The part of the target that this binder covers is a run of β-strand residues bordered by loops. It mixes small greasy side chains, a neighboring pair of opposite charges and a loop rich in threonine. The target is a DUF4382 domain-containing protein from a Gemmatimonadota bacterium, and the binder is a nanobody. Every structure and every change in binding described here was computed by a model; nothing was measured.

Target sequence: MTVGLAALVAAACPYDRLLTSNGGLAISGGGGGSGPDALFFLVQPNDATAGNIITPAIQVEVLDSLRRPDTAYVNAITMSFAVNNVGARLSGTLSVVPVNGIASFGDLVVDKSASGFILRADGPGALTKTSTPFTIFAP

Starting nanobody: QVQLQESGGGLVQPGGSLRLSCAASGSISSIDLMGWYRQAPGKQRELVAAIHSDGTTYYADSVKGRFTISRDNAKNTVYLQMNSLKPEDTAVYYCTAHNDADRELYWGQGTQVTVSS

Computed backbone of the complex, before any changes:
Amino acid sequence: MTVGLAALVAAACPYDRLLTSNGGLAISGGGGGSGPDALFFLVQPNDATAGNIITPAIQVEVLDSLRRPDTAYVNAITMSFAVNNVGARLSGTLSVVPVNGIASFGDLVVDKSASGFILRADGPGALTKTSTPFTIFAP
Amino acid sequence: QVQLQESGGGLVQPGGSLRLSCAASGSISSIDLMGWYRQAPGKQRELVAAIHSDGTTYYADSVKGRFTISRDNAKNTVYLQMNSLKPEDTAVYYCTAHNDADRELYWGQGTQVTVSS
Repeated sequence: MTVGLAALVAAACPYDRLLTSNGGLAISGGGGGSGPDALFFLVQPNDATAGNIITPAIQVEVLDSLRRPDTAYVNAITMSFAVNNVGARLSGTLSVVPVNGIASFGDLVVDKSASGFILRADGPGALTKTSTPFTIFAP
Repeated sequence: QVQLQESGGGLVQPGGSLRLSCAASGSISSIDLMGWYRQAPGKQRELVAAIHSDGTTYYADSVKGRFTISRDNAKNTVYLQMNSLKPEDTAVYYCTAHNDADRELYWGQGTQVTVSS
């Protein structure tokens, strides 16, 4: 692998597909592999009613750069909206530290109805991941 | 920064077909989700279809069986094949893409689809 490292780009983007940099700048990533961790929705957000908890609990797994469970990941995973066409509020416990590499969000509530909501999970050292779309119905 | 370039909109008669395309360009590392939303005048913008990078697809009930979403990951391009178009499909159609590197959801300018007899 030569000059794939020719990324003489200062401050290498953590998501740069170039392999580890040498010569002054290290590509950084999270977790145990040589690149950033990944997130994966084990349990997607289900449709729900506005004001009610989304059930079953949404579950996000942390994977290392080799796609193995990262059971040593210690930072919180944060949930937010990726798509929110109606200005709804997401409430509940929005930051969860994974247990055995899985962050479980069991009390999330959306306060307005719409179709096509998408959540975003993120955490330090991990690439973000979006959920599948879901609908929140009027009460 | 990511730019989305939509094409393929237009005027069509009921029962007709159109194919929308949207290419992402710019500072792209990976795009995990691409999709299409639409907005008719006076209405909320609504999901039409979405597709993850692994090929998994999601459709609004109103378009299932008539619309097909697909993507070319090498070109960072998403397509929407719209068959059996109805007047209620008339809207501005917006492409979306979620770029993993900067945690941002990007929107295209929109392309008008008009279904009129």

Numbering is sequential along each chain, not an antibody scheme. On the target, the strands supplied A82, V83, S115, G116, I118, R120 and D122, and the loops supplied N85, V86, G123 and A126 to P133. On the starting binder, D32 and L33 (CDR1) met T130 and I118. H52 and Y58 (CDR2) met T130 and P133. In CDR3, H98 lay against R120 and T130, R103 paired with D122, and L105 sat on V83. Framework residues Y37, Q44 and L47 filled in around V83, V86, G116 and P133. Each variant below was compared with the working design, meaning the best one so far.

The first variant carried H52Y in CDR2, and its predicted binding was weaker, so the working design was unchanged. H52 had packed against the target's T130, while the model could not place the tyrosine variant reliably. The larger side chain may have suited this spot poorly.

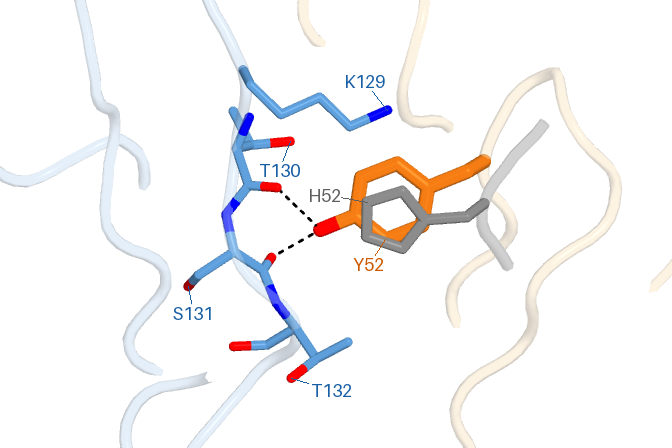
Close-up of H52Y with target residues K129, T130, S131 and T132; the old side chain is gray, the new one orange and the target blue. Throughout, dashed lines are the polar contacts of just the one model drawn; some don't hold up in repeat predictions, and the text doesn't count them.

S29N, in CDR1, was predicted to bind about as well as the working design and was not carried forward. S29 had only grazed the target's R17, and N29 held no lasting contact. With so little touching the target either way, a flat result is unsurprising.

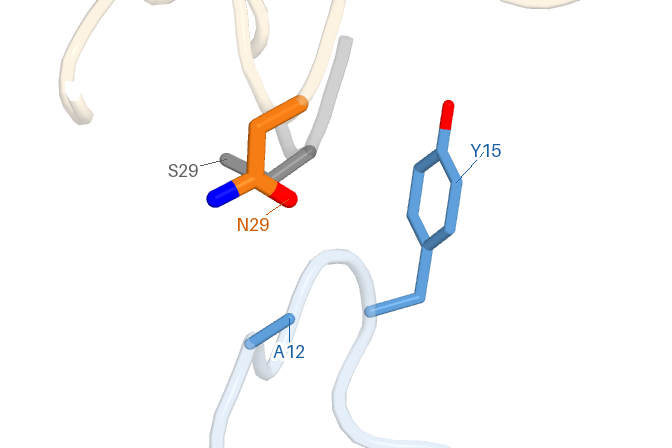
Close-up of S29N with target residues A12 and Y15.

R103Y, in CDR3, underperformed by a wide margin in silico, and the working design stood. R103 had formed a salt bridge with the target's D122 and also packed on T128. Tyrosine has no positive charge to offer D122, which probably mattered; the model found no dependable pose for the variant.

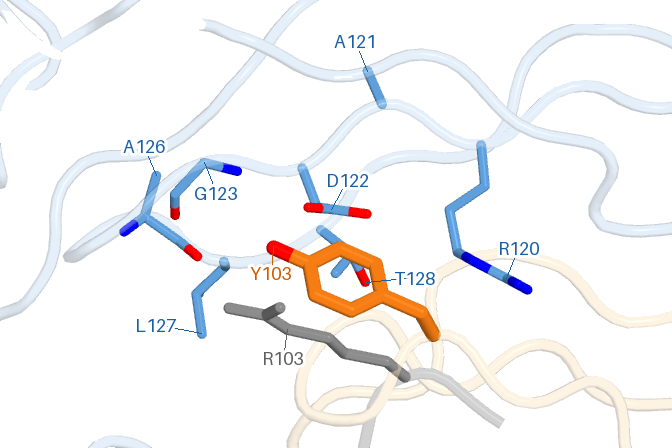
Close-up of R103Y, laid onto the earlier design's pose, with target residues R120, A121, D122, G123, A126, L127 and T128.

Back in CDR1, the S29D variant was less likely to bind, by the model, and was dropped. The serine had made only a glancing contact with the target's R17, and the aspartate variant had no trustworthy pose. Opposite charges might have been expected to help here, so the contacts don't explain the loss.

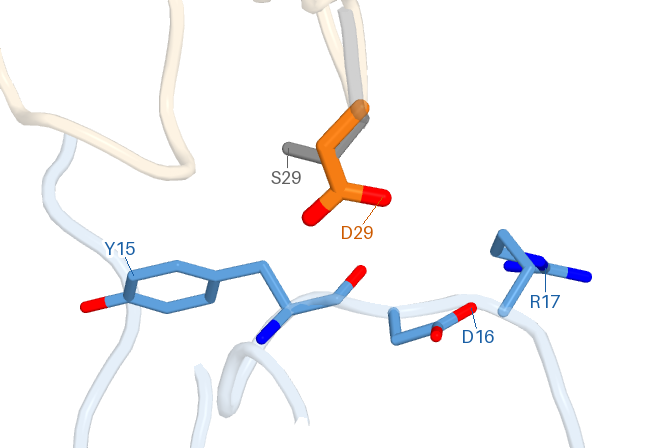
Close-up of S29D, laid onto the earlier design's pose, with target residues Y15, D16 and R17.

Y58L, in CDR2, was predicted to bind far worse, leaving the working design as it was. Y58 had packed on the target's P133, and the leucine variant could not be placed with any certainty. Leucine is greasy but lacks tyrosine's polar hydroxyl, and that loss may have counted.

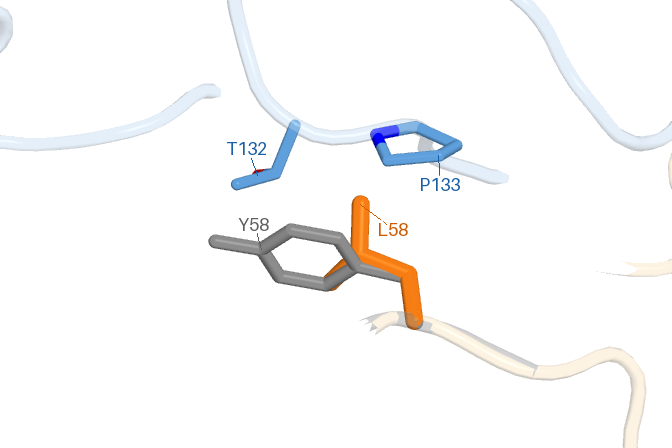
Close-up of Y58L, laid onto the earlier design's pose, with target residues T132 and P133.

With L105I, in CDR3, predicted binding was weaker, and the mutation was not kept. L105 had rested on the target's V83. Isoleucine is just as greasy and about the same size, so its different shape is the likelier culprit, though the variant's pose was too uncertain to show how.

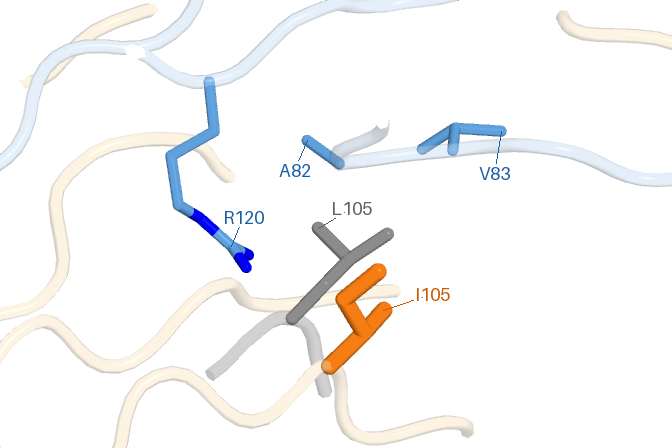
Close-up of L105I with target residues A82, V83 and R120.

H52K was predicted to bind much worse than the working design, which still had H52 packed on the target's T130. No reliable pose came out for the lysine variant. Lysine brings a full positive charge close to the target's own K129, a plausible penalty, although the uncharged tyrosine had lost here too.

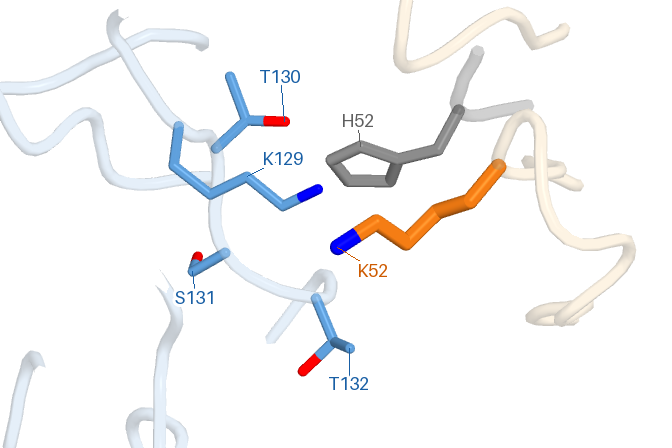
Close-up of H52K with target residues K129, T130, S131 and T132.

L105W underperformed heavily in silico and was set aside. The leucine's contact was with the target's V83, and the model could not settle on a pose with tryptophan in its place. Tryptophan is much bulkier, so it may simply have been too large for the space.

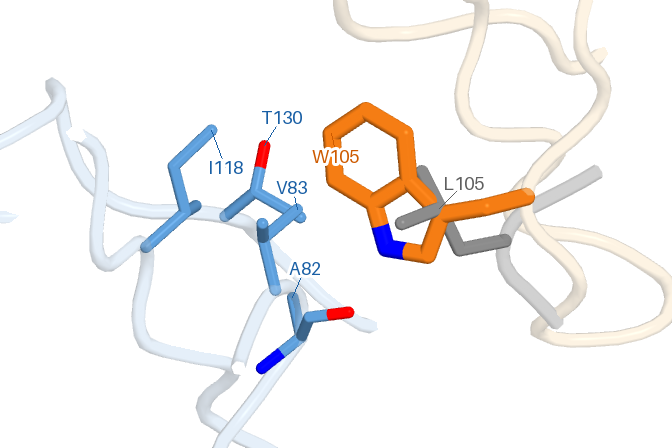
Close-up of L105W with target residues A82, V83, I118 and T130.

H98L, in CDR3, was less likely to bind, by the model, so H98 stayed. That histidine had packed on the target's R120 and T130. Leucine is neither aromatic nor polar, which may suit these two polar neighbors less well, but the variant's uncertain pose leaves that open.

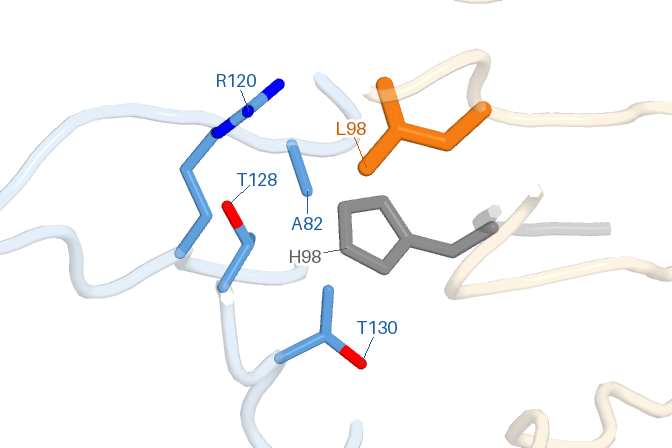
Close-up of H98L with target residues A82, R120, T128 and T130.

D100G, in CDR3, outperformed in silico and became the working design. D100 had only brushed the target's T128, whereas G100 formed backbone hydrogen bonds with it, including one to T128's own backbone. Elsewhere, the H52 side chain gained a hydrogen bond to the backbone of T130 and packed on T132. Having no side chain probably let the glycine backbone come close.

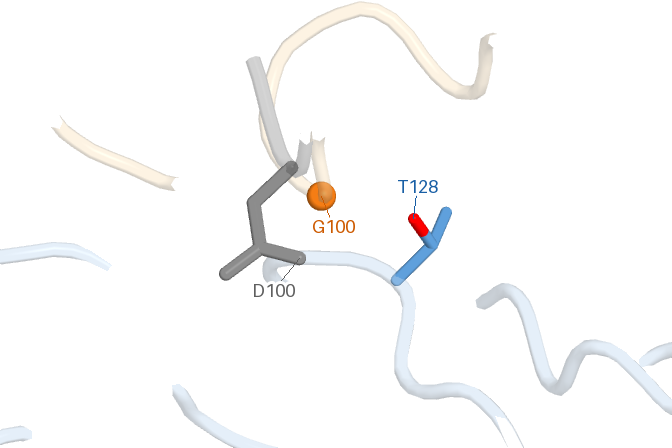
Close-up of D100G with target residue T128.

R103L was then tried on that design, and predicted binding was far weaker; the mutation was rejected. R103 had bridged to the target's D122 and packed on T128, with R120's like charge nearby. L103 still packed on D122 and R120, and its backbone hydrogen-bonded to R120, but the salt bridge was gone. Greasy contact with charged residues was probably a poor substitute.

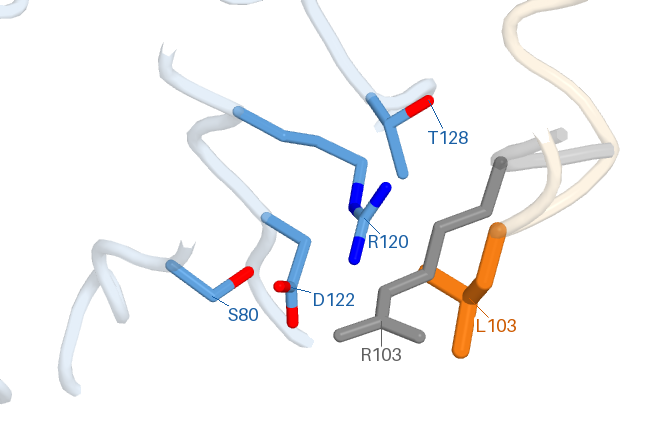
Close-up of R103L with target residues S80, R120, D122 and T128.

S30N, in CDR1, was predicted to bind better, and it was carried forward. S30 had scarcely met the target's L127, while N30 packed against it, most simply because asparagine is longer. Y37 also regained its contact with G116.

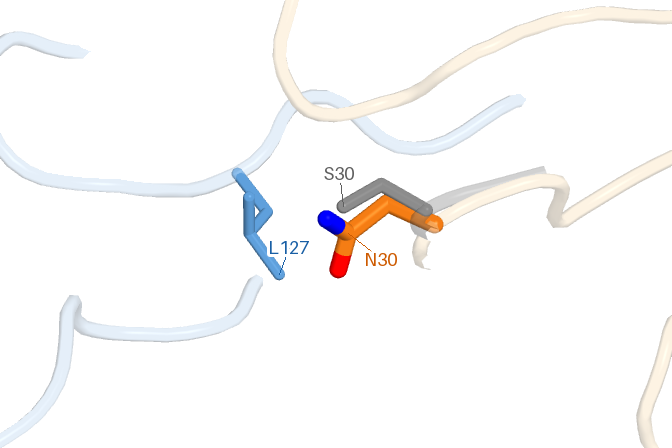
Close-up of S30N with target residue L127.

R103S was predicted to bind worse than the updated design, so R103 was retained. The serine side chain hydrogen-bonded to the target's R120 and D122, its backbone also bonded to R120, and it still packed on T128. Even so, the salt bridge to D122 disappeared, as did a backbone hydrogen bond from R45 to N85. Neutral hydrogen bonds may not have made up for the lost charge pairing.

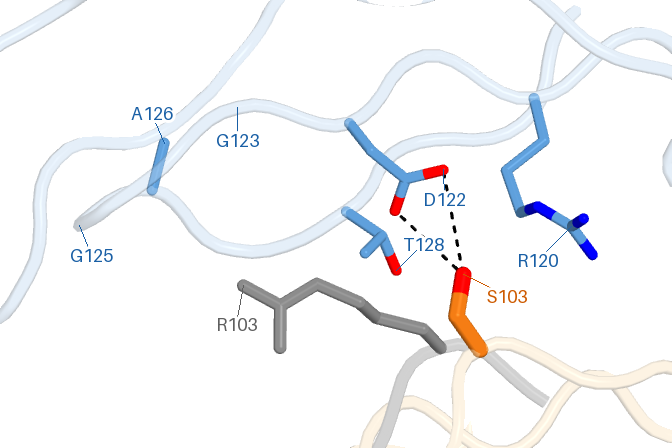
Close-up of R103S with target residues R120, D122, G123, G125, A126 and T128.

G100L, in CDR3, was much less likely to bind, by the model, and G100 remained. The glycine's backbone hydrogen bonds with the target's T128 had no dependable counterpart in the leucine variant, whose pose was unclear. A bulky side chain probably got in the way of that close approach.

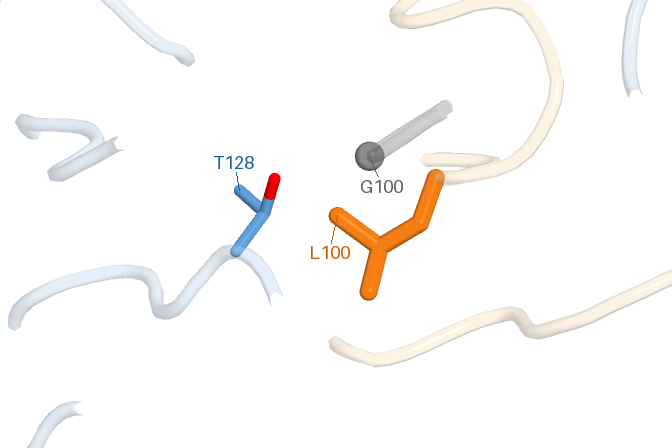
Close-up of G100L with target residue T128.

Y58S, in CDR2, was predicted to bind better and joined the working design. Y58 and S58 both packed on the target's P133, and the H52 side chain gained a hydrogen bond to the backbone of S131. Serine is far smaller but keeps a hydroxyl, so a compact polar residue seems to have been enough here.

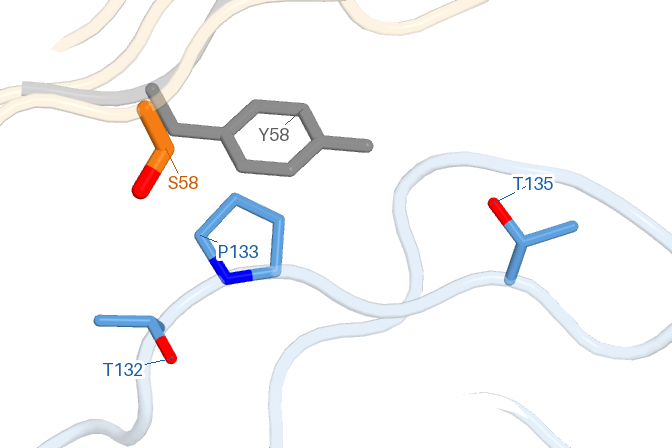
Close-up of Y58S with target residues T132, P133 and T135.

D32N, in CDR1, caused a large drop in predicted binding and was discarded. D32 had packed on the target's K129 and hydrogen-bonded to T130, including its backbone. N32 kept a hydrogen bond to T130 but otherwise shifted to the backbone of T128, and both the N30 contact with L127 and the L33 contact with T130 vanished. Losing a negative charge beside K129 is a likely contributor.

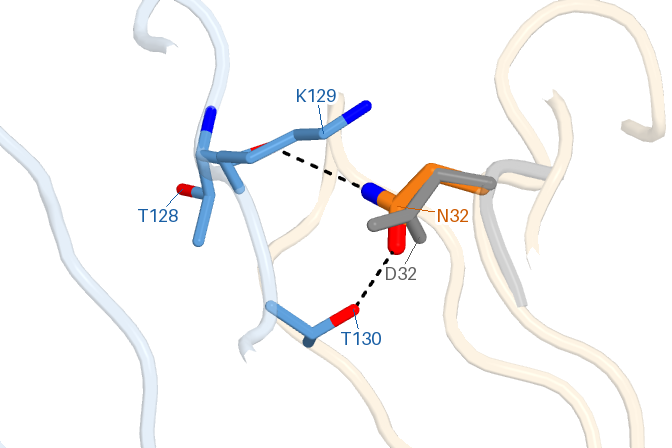
Close-up of D32N, with the old binder laid onto the new pose, and target residues T128, K129 and T130.

For L105A, in CDR3, the model expected much poorer binding, and the leucine was kept. Its packing on the target's V83 gave way to a faint touch on A82. H98 moved onto A82 and lost R120 and T128, L33 lost T130, and R103 gained only a backbone hydrogen bond to R120. Alanine was probably too short to fill the space.

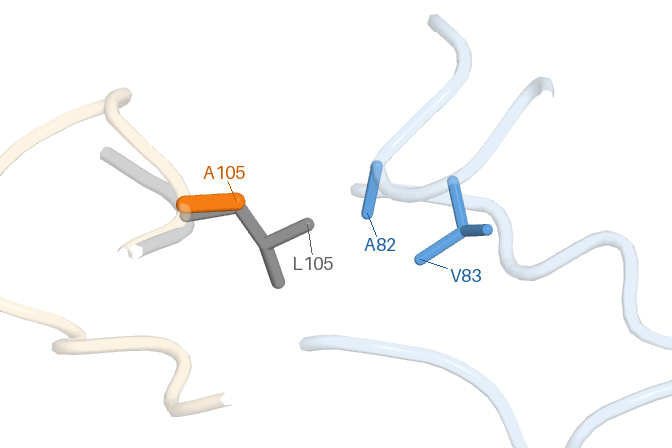
Close-up of L105A with target residues A82 and V83.

R103D, also in CDR3, underperformed in silico, and the working design was again left alone. The aspartate swapped partners: it formed a salt bridge with the target's R120 and a hydrogen bond to T128, but now sat near the like charge of D122. D32 gained a salt bridge with K129, while N30 lost L127 and H98 lost R120 and T128. The new pairing probably did not offset the repulsion from D122.

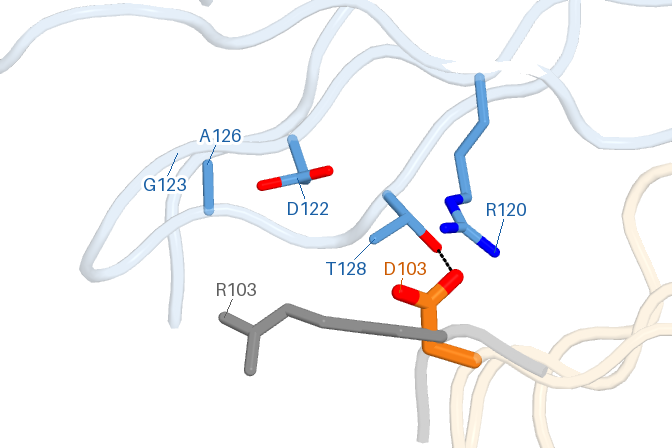
Close-up of R103D with target residues R120, D122, G123, A126 and T128.

The best design overall therefore combined D100G/S30N/Y58S, and it was predicted to bind far better than the starting nanobody, in a pose the model held with confidence.

Final nanobody: QVQLQESGGGLVQPGGSLRLSCAASGSISNIDLMGWYRQAPGKQRELVAAIHSDGTTSYADSVKGRFTISRDNAKNTVYLQMNSLKPEDTAVYYCTAHNGADRELYWGQGTQVTVSS

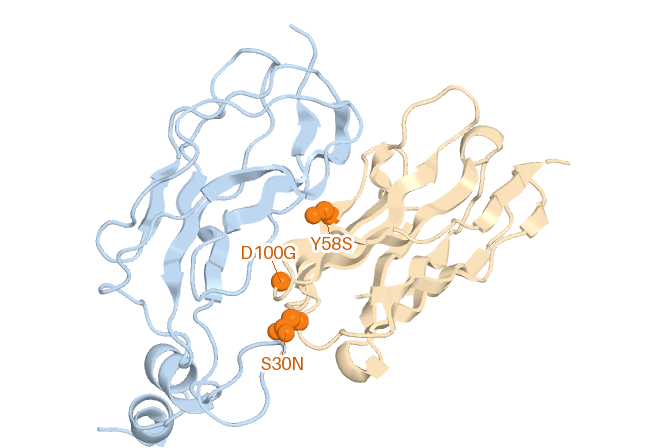
The whole final complex, with the target in pale blue, the binder in pale orange and the side chains that differ from the start as orange spheres.

For this target, the predictions favored a positive charge at 103 facing D122: tyrosine, leucine, serine and aspartate all lost there. They favored leucine at 105 against V83, since isoleucine, tryptophan and alanine all fell short. At 32, a negative charge near K129 and T130 looked valuable, though only asparagine was tested.

Position 100 called for no side chain, so that the backbone could meet T128; aspartate was weaker there and leucine much weaker. Position 58, against P133, favored small and polar over greasy, and position 30 favored a side chain long enough to reach L127. Histidine was the best choice tried at 52, by the threonine-rich loop, and at 98, near R120, T128 and T130, where leucine was the only alternative tested. Position 29 offered little to gain: asparagine changed nothing and aspartate hurt, for no clear reason.

The things to avoid, on these predictions, were losing or reversing the charge at 103, resizing or reshaping 105, and adding bulk at 100. The three accepted mutations were each tested on top of the last, so how much each would contribute alone remains unknown.